User: The target is a DUF1918 domain-containing protein from Actinomycetes: MNAHRGDEILLQPPGAGHPVRDGEVIGVDDPDGFPPYLVRWSDGRTTLLYPGPDAQVKHLHGCGSPPDPTQD
The starting design is an antibody Fv: VH: QVQLQQPGAELVKPGASVRLSCKASGYTFTHHAIYWVRQRPGQGLQSIGGINPRNGKTNFNERFKTKATLTVDKSSSIAYLQLNSLTSEDSAVYYCTRMLAIEKLKLLDYWGQGTLVTVSA VL: DIQMTQTTSSLSASLGDRVTISCRASQDVSNNLNWYQQKPDGTVKLLIYYANNLHSGVSSRFSGSGSGTDYSLTIKNLEQEDIATYFCQQGKNLPYTFGGGTKLEIK

Backbone model:
């Protein structure tokens, strides 16, 4: 798993009735984006995430512009 | 899974030197710093210093500048602490630990089991 | 260097109790204050980071509080496995410095 600043983290816990938790990666120490991640969750909390099997990354445009696949 | 492996014990004579090893696994060794901490019998934890395995840069607690040398072997993922001119005052458990630095967070998230150094005449 | 002081060097408490361990810094550490548990076998683990965040896999019986120079670790519903020495550590300035530790015993 890798993630960078600006990516979305989605937790889908296996327990029935538990809400999906989502957050934004606001920092990572590893230059290749390996865990852990500093995540700002939608509930306002900021925590370190050591992702388990229930964690998924959605690679979004970050604070900088991503390369436009139609340009360069 | 992240592990820092240290030998359990070293017995050394006064005046000698010893080189303590810390084998890292479960992560890319050059991507996180290694920090070293000492604990004398019945005492608290005392920082020795840290090393960035990527470039070999070190920082030291002033007390240990001449006592200790920090090095790494990138190819084997081992960090080393060398202690010089040992006396009984150097008998302690020596820990290596991984330093995590993300934004304002600075912490030690994985610890070796420690090496007991006994300096005995 | 920033000095870290844990005035209580040992505590004795009963199973199920709630205890609070204090830590004071010689200057503001701006919540760069971490708590570690050292078991009797010497194993050290991170418990609380950045004053009040529970580290991954740590029981919610542990909590941290404080700001500026004054911080505390609270352990509720004490269990046998909580027998350990607890250290605070500031991460604001190198070298990182630790409190003297508070040894917790269960009577």
């Amino acid at each position: 798993m890798n993630a960078h600043r600006g990516d979305e983290i989605l937790l889908q816990p296996p327990g029935a009735g538990h809400p999906v938790r989502d957050g934004e990666v606001i920092g990572v120490d590893d230059p290749d984006g390996f865990p852990p991640y500093l995540v700002r969750w939608s509930d306002g909390r900021t925590t370190l995430l050591y992702p388990g099997p229930d964690a998924q990354v959605k690679h979004l445009h970050g604070c900088g512009s991503p390369p436009d696949p139609t340009q360069d | 899974q992240v592990q820092l492996q240290q030998p359990g014990a070293e017995l050394v004579k006064p005046g000698a030197s010893v080189r303590l090893s810390c084998k890292a696994s479960g992560y890319t060794f050059t991507h996180h710093a290694i920090y070293w901490v000492r604990q004398r019998p019945g005492q608290g934890l005392q920082s020795i210093g840290g090393i960035n395995p990527r470039n070999g840069k070190t920082n030291f607690n002033e007390r240990f500048k001449t006592k200790a040398t920090l090095t790494v072997d990138k190819s084997s993922s081992i960090a080393y602490l060398q202690l010089n001119s040992l006396t009984s005052e150097d008998s302690a458990v020596y820990y290596c630990t991984r330093m995590l630095a993300i934004e304002k967070l600075k912490l030690l998230d994985y610890w070796g089991q420690g090496t007991l150094v006994t300096v005995s005449a | 260097d920033i000095q870290m002081t844990q005035t209580t060097s040992s505590l004795s408490a009963s199973l199920g109790d709630r205890v609070t361990i204090s830590c004071r810094a010689s200057q503001d550490v701006s919540n760069n204050l971490n708590w570690y548990q050292q078991k009797p076998d010497g194993t050290v683990k991170l418990l609380i980071y950045y004053a009040n965040n529970l580290h991954s896999g740590v029981s919610s019986r542990f909590s941290g509080s404080g700001s500026g120079t004054d911080y505390s670790l609270t352990i509720k519903n004490l269990e046998q496995e909580d027998i350990a020495t607890y250290f605070c550590q500031q991460g604001k300035n190198l070298p990182y410095t630790f409190g003297g530790g508070t040894k917790l015993e269960i009577k």
How does it sit?

Reply: All structures and binding outcomes here are computational estimates, and none has been measured. Numbering is sequential along each chain; antibody residues carry HC (heavy chain) or LC (light chain), and unmarked residues are the target's.

HC His31 and HC His32, in CDR-H1, hydrogen-bond to Asp30 and Asp29 in an acidic loop. In CDR-H3, the HC Ala101 backbone also bonds to Asp29, HC Glu103 forms a salt bridge with Arg5, and HC Leu100, HC Ile102 and HC Leu105 cover a patch including Pro36, Leu38 and Leu48. LC Tyr49, in the framework, bonds to the Leu48 backbone. HC Asp109, HC Tyr110, LC His55 and LC Ser56 surround Tyr50.

User: Do HC arginine 98 to leucine, HC glutamate 103 to methionine and HC leucine 105 to glutamine improve the fit?

Reply: No, predicted binding worsens sharply. The old side chains graze Pro36 and Tyr50, pair with Arg5, and cover Leu38 and Leu48, respectively. The variant has no reliable pose, so a poor match between polar glutamine and those leucines is only a guess.

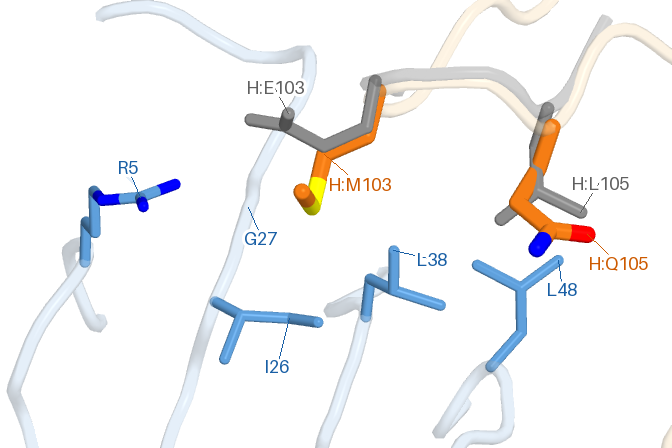
HC glutamate 103 to methionine and HC leucine 105 to glutamine, overlaid on the earlier pose near Arg5, Leu38 and Leu48, with old side chains gray, new ones orange and target residues blue. Dashes in these pictures mark polar contacts in a single prediction; the description keeps to bonds found in a majority of the models.

User: Which way do HC leucine 100 to lysine, HC leucine 105 to tyrosine and LC tyrosine 49 to phenylalanine push binding?

Reply: Steeply downward in the prediction, with no dependable placement. All three original residues touch Leu48. Lysine brings charge to this greasy patch, tyrosine adds bulk, and phenylalanine lacks the hydroxyl for hydrogen bonding; any could contribute.

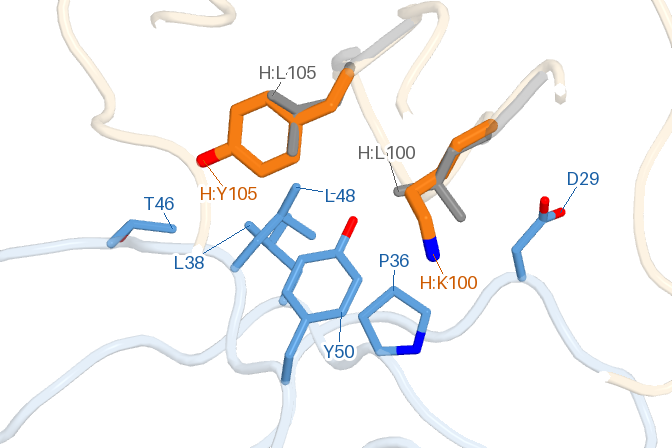
HC leucine 100 to lysine and HC leucine 105 to tyrosine, overlaid on the earlier pose near Pro36, Leu38 and Leu48.

User: Is HC isoleucine 102 to methionine with HC leucine 105 to isoleucine a gain, a loss or neutral?

Reply: A large predicted loss. In the parent sequence, HC Ile102 lies along Gly27, Val28 and Asp29 and shares Leu38 with HC Leu105. The variant stays hydrophobic yet finds no convincing pose, suggesting that shape matters here.

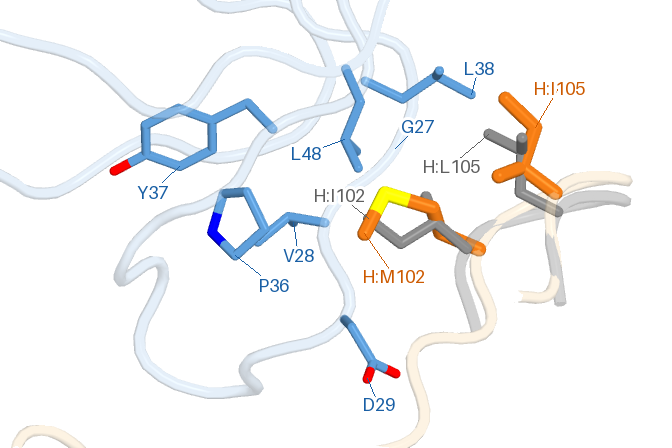
HC isoleucine 102 to methionine and HC leucine 105 to isoleucine, with Gly27, Val28, Leu38 and Leu48.

User: Is HC alanine 101 to glutamate with LC tyrosine 49 to arginine favourable?

Reply: No, it is predicted to be strongly unfavourable. The original residues bond to Asp29 and Leu48, while the variant's position is uncertain. Glutamate may repel the acidic loop, or arginine may sit poorly against Leu48.

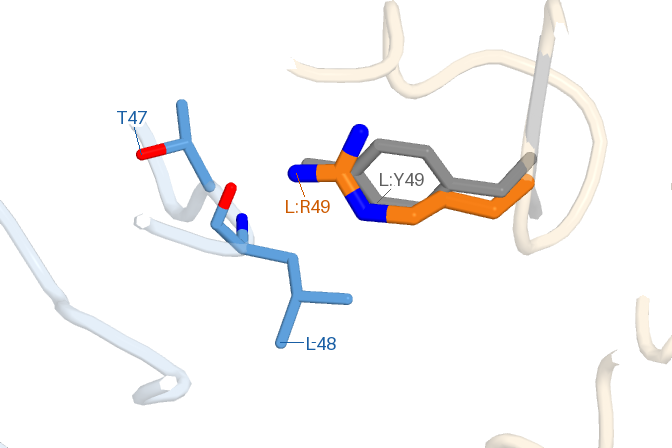
LC tyrosine 49 to arginine, beside Thr47 and Leu48.

User: Do HC leucine 100 to phenylalanine and HC isoleucine 102 to leucine improve complementarity?

Reply: No, modelled binding worsens. Both keep their partners, and HC His32 gains a hydrogen bond to Asp30, but HC Glu103 leaves Leu38 and HC Leu105 leaves Leu48. The altered shapes may displace neighbouring parts of CDR-H3.

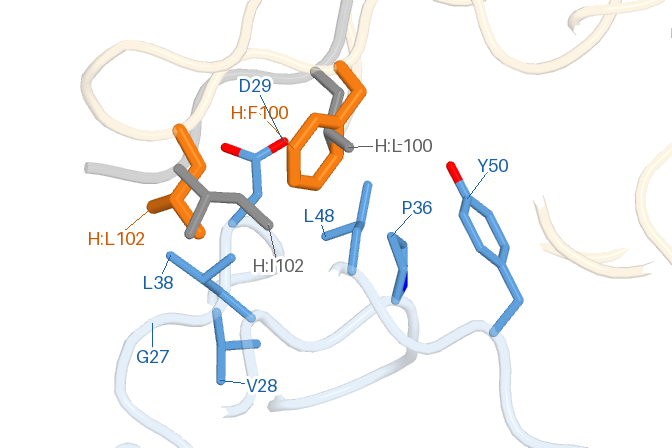
HC leucine 100 to phenylalanine and HC isoleucine 102 to leucine, with Val28, Asp29, Pro36, Leu38 and Leu48.

User: In which direction does HC alanine 101 to lysine move binding?

Reply: Upward, by the prediction, and this becomes the parent sequence. The backbone hydrogen bond to Asp29 remains and no new contact appears. Positive charge near Asp29, Asp30 and Asp32 plausibly helps through longer-range attraction.

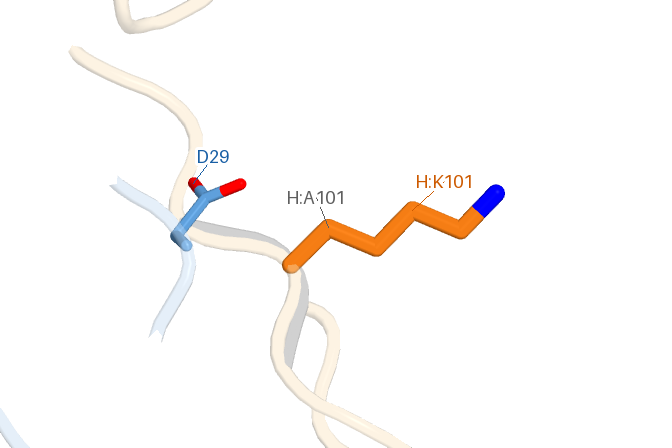
HC alanine 101 to lysine, beside Asp29.

User: How would you label HC histidine 31 to alanine, HC leucine 100 to serine and LC tyrosine 49 to arginine together?

Reply: As a heavy computed loss, without a trustworthy pose. Alanine cannot reproduce histidine's bond to Asp30, serine offers little to cover Pro36 and Leu48, and arginine removes the ring against Leu48. Their separate costs are unknown.

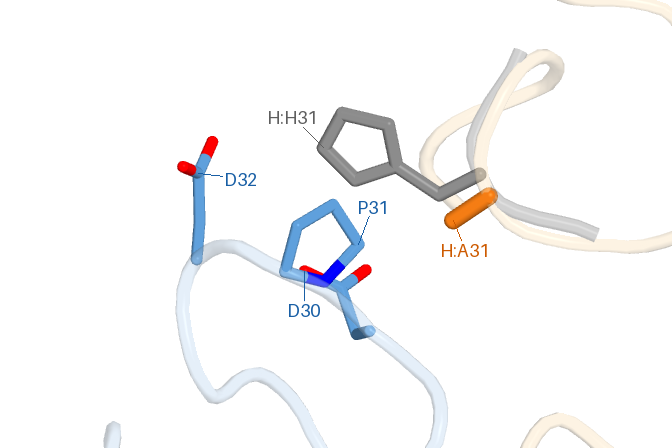
HC histidine 31 to alanine, overlaid on the earlier pose near Asp30, Pro31 and Asp32.

User: Are HC histidine 31 to arginine, HC lysine 101 to asparagine and LC histidine 55 to glutamate favourable together?

Reply: No, the prediction is much worse. HC Arg31 forms a salt bridge with Asp30 and reaches Phe34, HC Arg54 pairs with Asp30 and Asp32, and LC Glu55 bonds to Tyr50. However, position 31 gives up Pro31 and Asp32, HC Leu100 leaves Asp29, and HC Tyr110 leaves Tyr50. HC Asn101 keeps the backbone bond without the charge. The new polar links apparently cannot compensate.

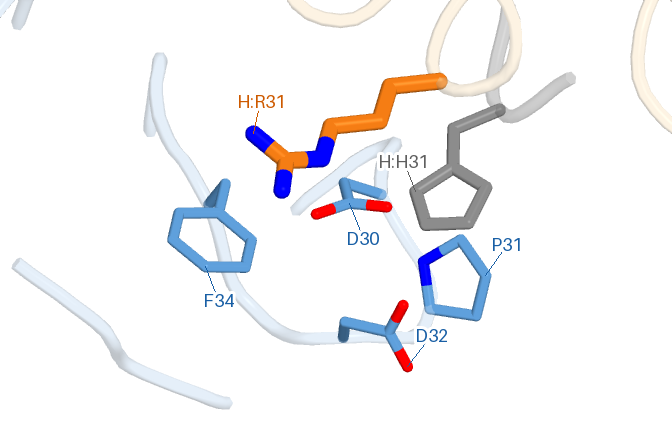
HC histidine 31 to arginine, with Asp30, Pro31, Asp32 and Phe34.

User: Does HC tyrosine 110 to lysine with LC tyrosine 49 to lysine improve the interface?

Reply: No, expected binding falls sharply, and no clear pose emerges. The rings rest against Tyr50 and Leu48, respectively, and flexible, charged chains probably replace those broad surfaces poorly.

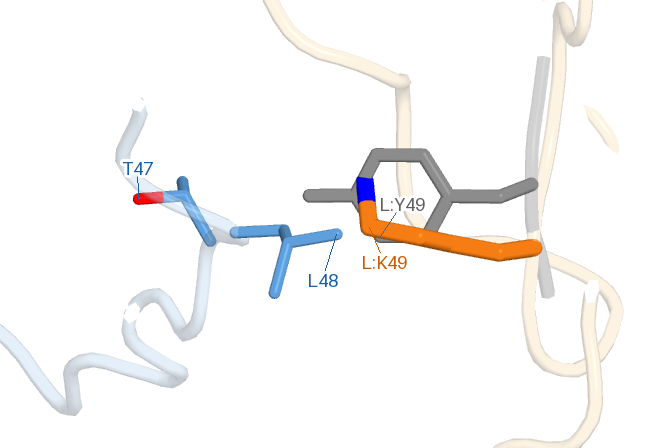
LC tyrosine 49 to lysine, beside Thr47 and Leu48.

User: Where do HC arginine 98 to lysine and HC tyrosine 110 to arginine take binding?

Reply: Downward, in the model. Position 98 loses its faint touch on Pro36 and Tyr50, and position 110 no longer holds Tyr50. Losing the ring contact seems the likelier cause, though this step does not isolate it.

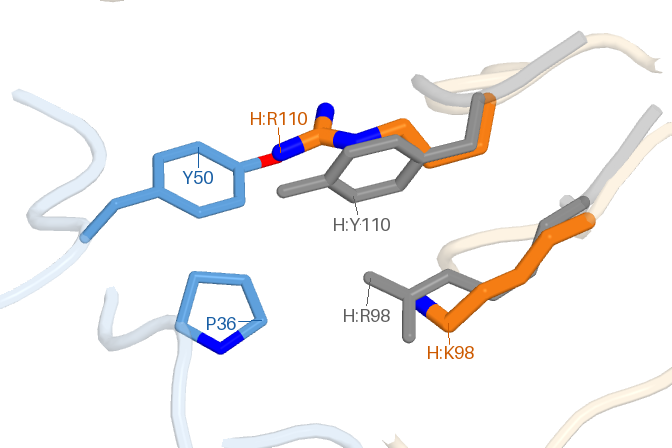
HC arginine 98 to lysine and HC tyrosine 110 to arginine, with Pro36 and Tyr50.

User: Gain, loss or neutral for HC alanine 33 to asparagine, HC methionine 99 to leucine and HC glutamate 103 to leucine?

Reply: A predicted gain, and all three enter the parent sequence. Position 33 still makes no lasting contact, and position 99 still only brushes Asp29. HC Leu103 gives up the Arg5 salt bridge, keeps Leu38 and adds Ile26. A hydrophobic side chain may suit that strand surface better, but the credit belongs to the set.

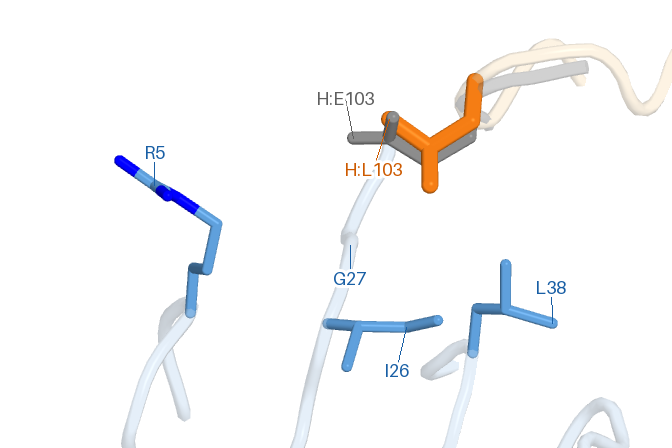
HC glutamate 103 to leucine, with Arg5, Ile26 and Leu38.

User: Is HC leucine 107 to methionine with LC tyrosine 49 to tryptophan a favourable change?

Reply: No, it is modelled as unfavourable. HC Met107, in CDR-H3, meets Leu48 more fully, and LC Trp49 spreads over Leu38, Thr47 and Leu48. But the hydrogen bond to the Leu48 backbone disappears and HC Leu103 loses Leu38, perhaps through crowding.

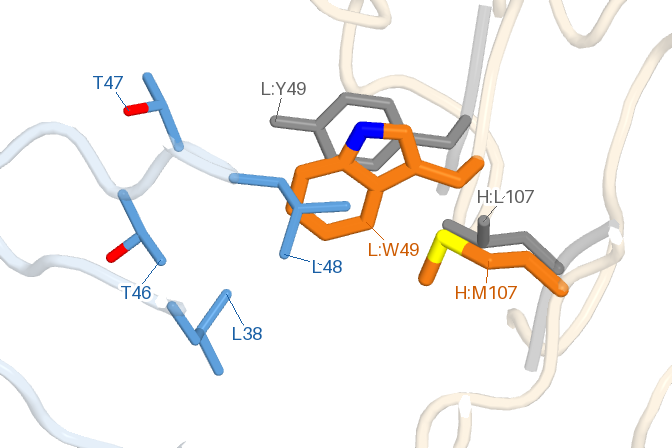
HC leucine 107 to methionine and LC tyrosine 49 to tryptophan, with Leu38, Thr47 and Leu48.

User: Do HC histidine 31 to glycine and HC leucine 100 to aspartate give a better fit?

Reply: No, computed binding is far weaker, and the pose is unresolved. Glycine removes the side chain lying against Asp30, Pro31 and Asp32. Aspartate puts negative charge where leucine meets Asp29, Pro36 and Leu48, which probably both repels the loop and uncovers the patch.

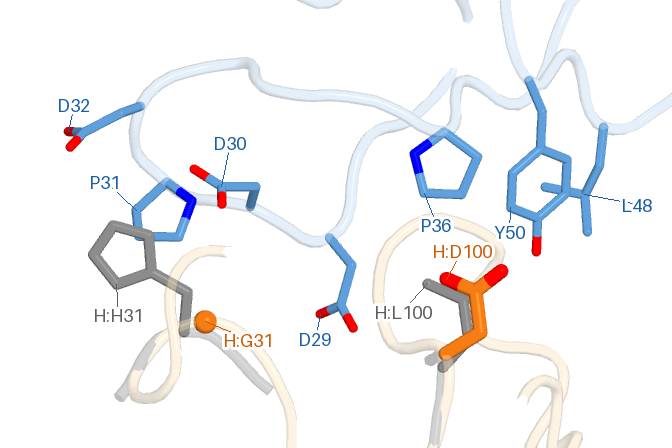
HC histidine 31 to glycine and HC leucine 100 to aspartate, overlaid on the earlier pose near Asp29, Asp30, Pro36 and Leu48.

User: Which way does binding go with HC leucine 99 to arginine, HC leucine 107 to tyrosine and LC tyrosine 49 to valine?

Reply: Downward, as predicted. HC Arg99 reaches Thr70 and Asp72 at the target's tail, and HC Tyr107 meets Leu48 and bonds to Tyr50. LC Val49 touches Leu48 without the hydrogen bond, and HC Leu100 loses Leu48. The additions seem not to repay that disruption.

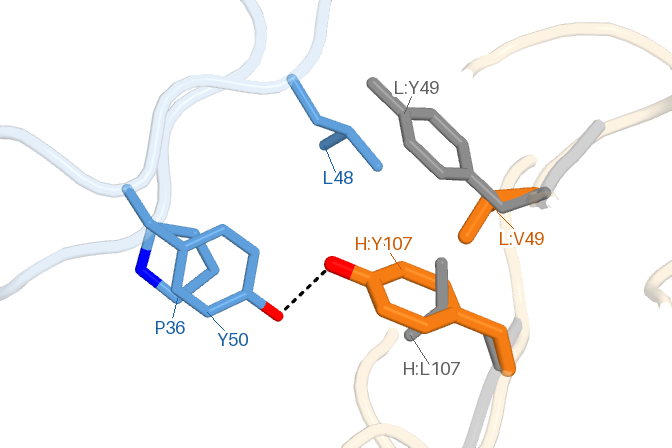
HC leucine 107 to tyrosine and LC tyrosine 49 to valine near Pro36, Leu48 and Tyr50, with the earlier binder overlaid on the new pose.

User: What label fits HC leucine 108 to phenylalanine with LC glycine 91 to serine?

Reply: A computed gain, so both join the parent sequence. Neither position, in CDR-H3 and CDR-L3 respectively, holds the target before or after, and HC His32 loses its contact with Asp30. The contacts do not explain this result; better internal support for the loops is one possibility.

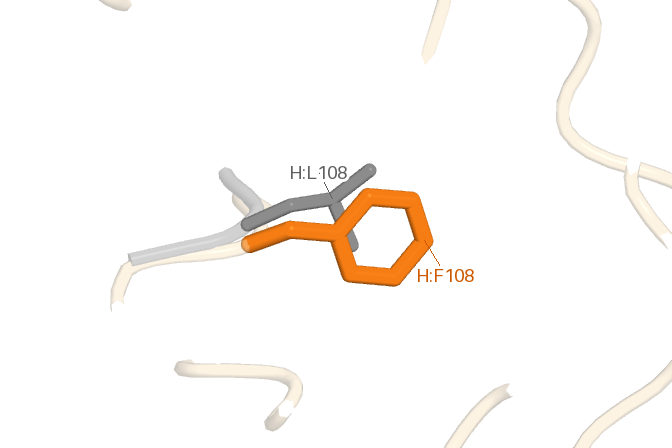
HC leucine 108 to phenylalanine, with no target residue near enough to draw.

User: Is HC leucine 100 to asparagine favourable?

Reply: No, it is expected to be very unfavourable. Asparagine keeps Pro36 but loses Asp29 and Leu48, although HC Ile102 picks up Pro36. Since the replacement is made alone and changes size little, it points to a need for nonpolar surface here.

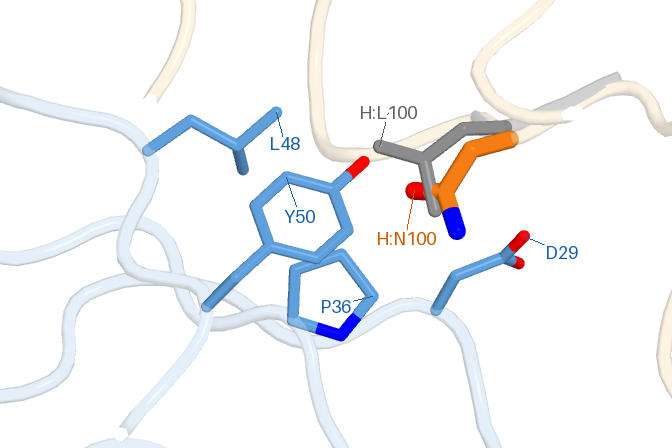
HC leucine 100 to asparagine, with Asp29, Pro36, Leu48 and Tyr50.

User: Do HC histidine 31 to threonine, HC arginine 54 to leucine and HC tyrosine 110 to threonine improve complementarity?

Reply: No, predicted binding worsens greatly. HC Thr31 retains only Pro31, losing the Asp30 hydrogen bond. Position 54, in CDR-H2, loses its light touch on Pro31, and HC Thr110 does not hold Tyr50. The shorter side chains probably loosen both ends of the site.

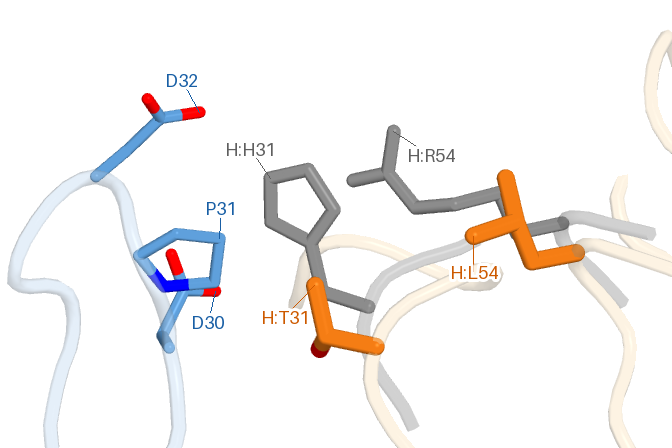
HC histidine 31 to threonine and HC arginine 54 to leucine, with Asp30, Pro31 and Asp32.

User: Which design comes out best overall?

Reply: The last parent sequence: VH: QVQLQQPGAELVKPGASVRLSCKASGYTFTHHNIYWVRQRPGQGLQSIGGINPRNGKTNFNERFKTKATLTVDKSSSIAYLQLNSLTSEDSAVYYCTRLLKILKLKLFDYWGQGTLVTVSA VL: DIQMTQTTSSLSASLGDRVTISCRASQDVSNNLNWYQQKPDGTVKLLIYYANNLHSGVSSRFSGSGSGTDYSLTIKNLEQEDIATYFCQQSKNLPYTFGGGTKLEIK

It carries HC Asn33, HC Leu99, HC Lys101, HC Leu103, HC Phe108 and LC Ser91. Its modelled interface is confident, and its predicted binding is far better than the starting design's.

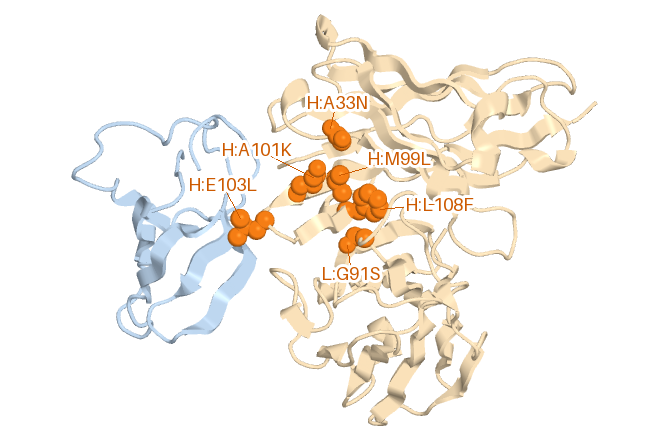
The whole final complex, with the target pale blue, the binder pale orange and side chains differing from the start as orange spheres.

User: What does this target want from a binder?

Reply: At the acidic loop, the predictions favour HC His31 and HC His32 as hydrogen-bond partners, with positive HC Lys101 nearby. Over the hydrophobic patch, they favour HC Leu100, HC Ile102 and HC Leu105 in their existing shapes. Leucine is accepted at HC position 103, though it is not among the final model's main contacts. LC Tyr49 offers Leu48 both a ring and a hydrogen bond, while HC Tyr110 and HC Asp109 hold Tyr50 alongside LC His55 and LC Ser56.

The predictions argue against polar or charged residues at HC position 100, against replacing HC His31 or either tyrosine, and against trading established contacts for new salt bridges. Only lysine at HC position 101 and asparagine at HC position 100 are tested alone, so the other preferences are inferred from combined replacements.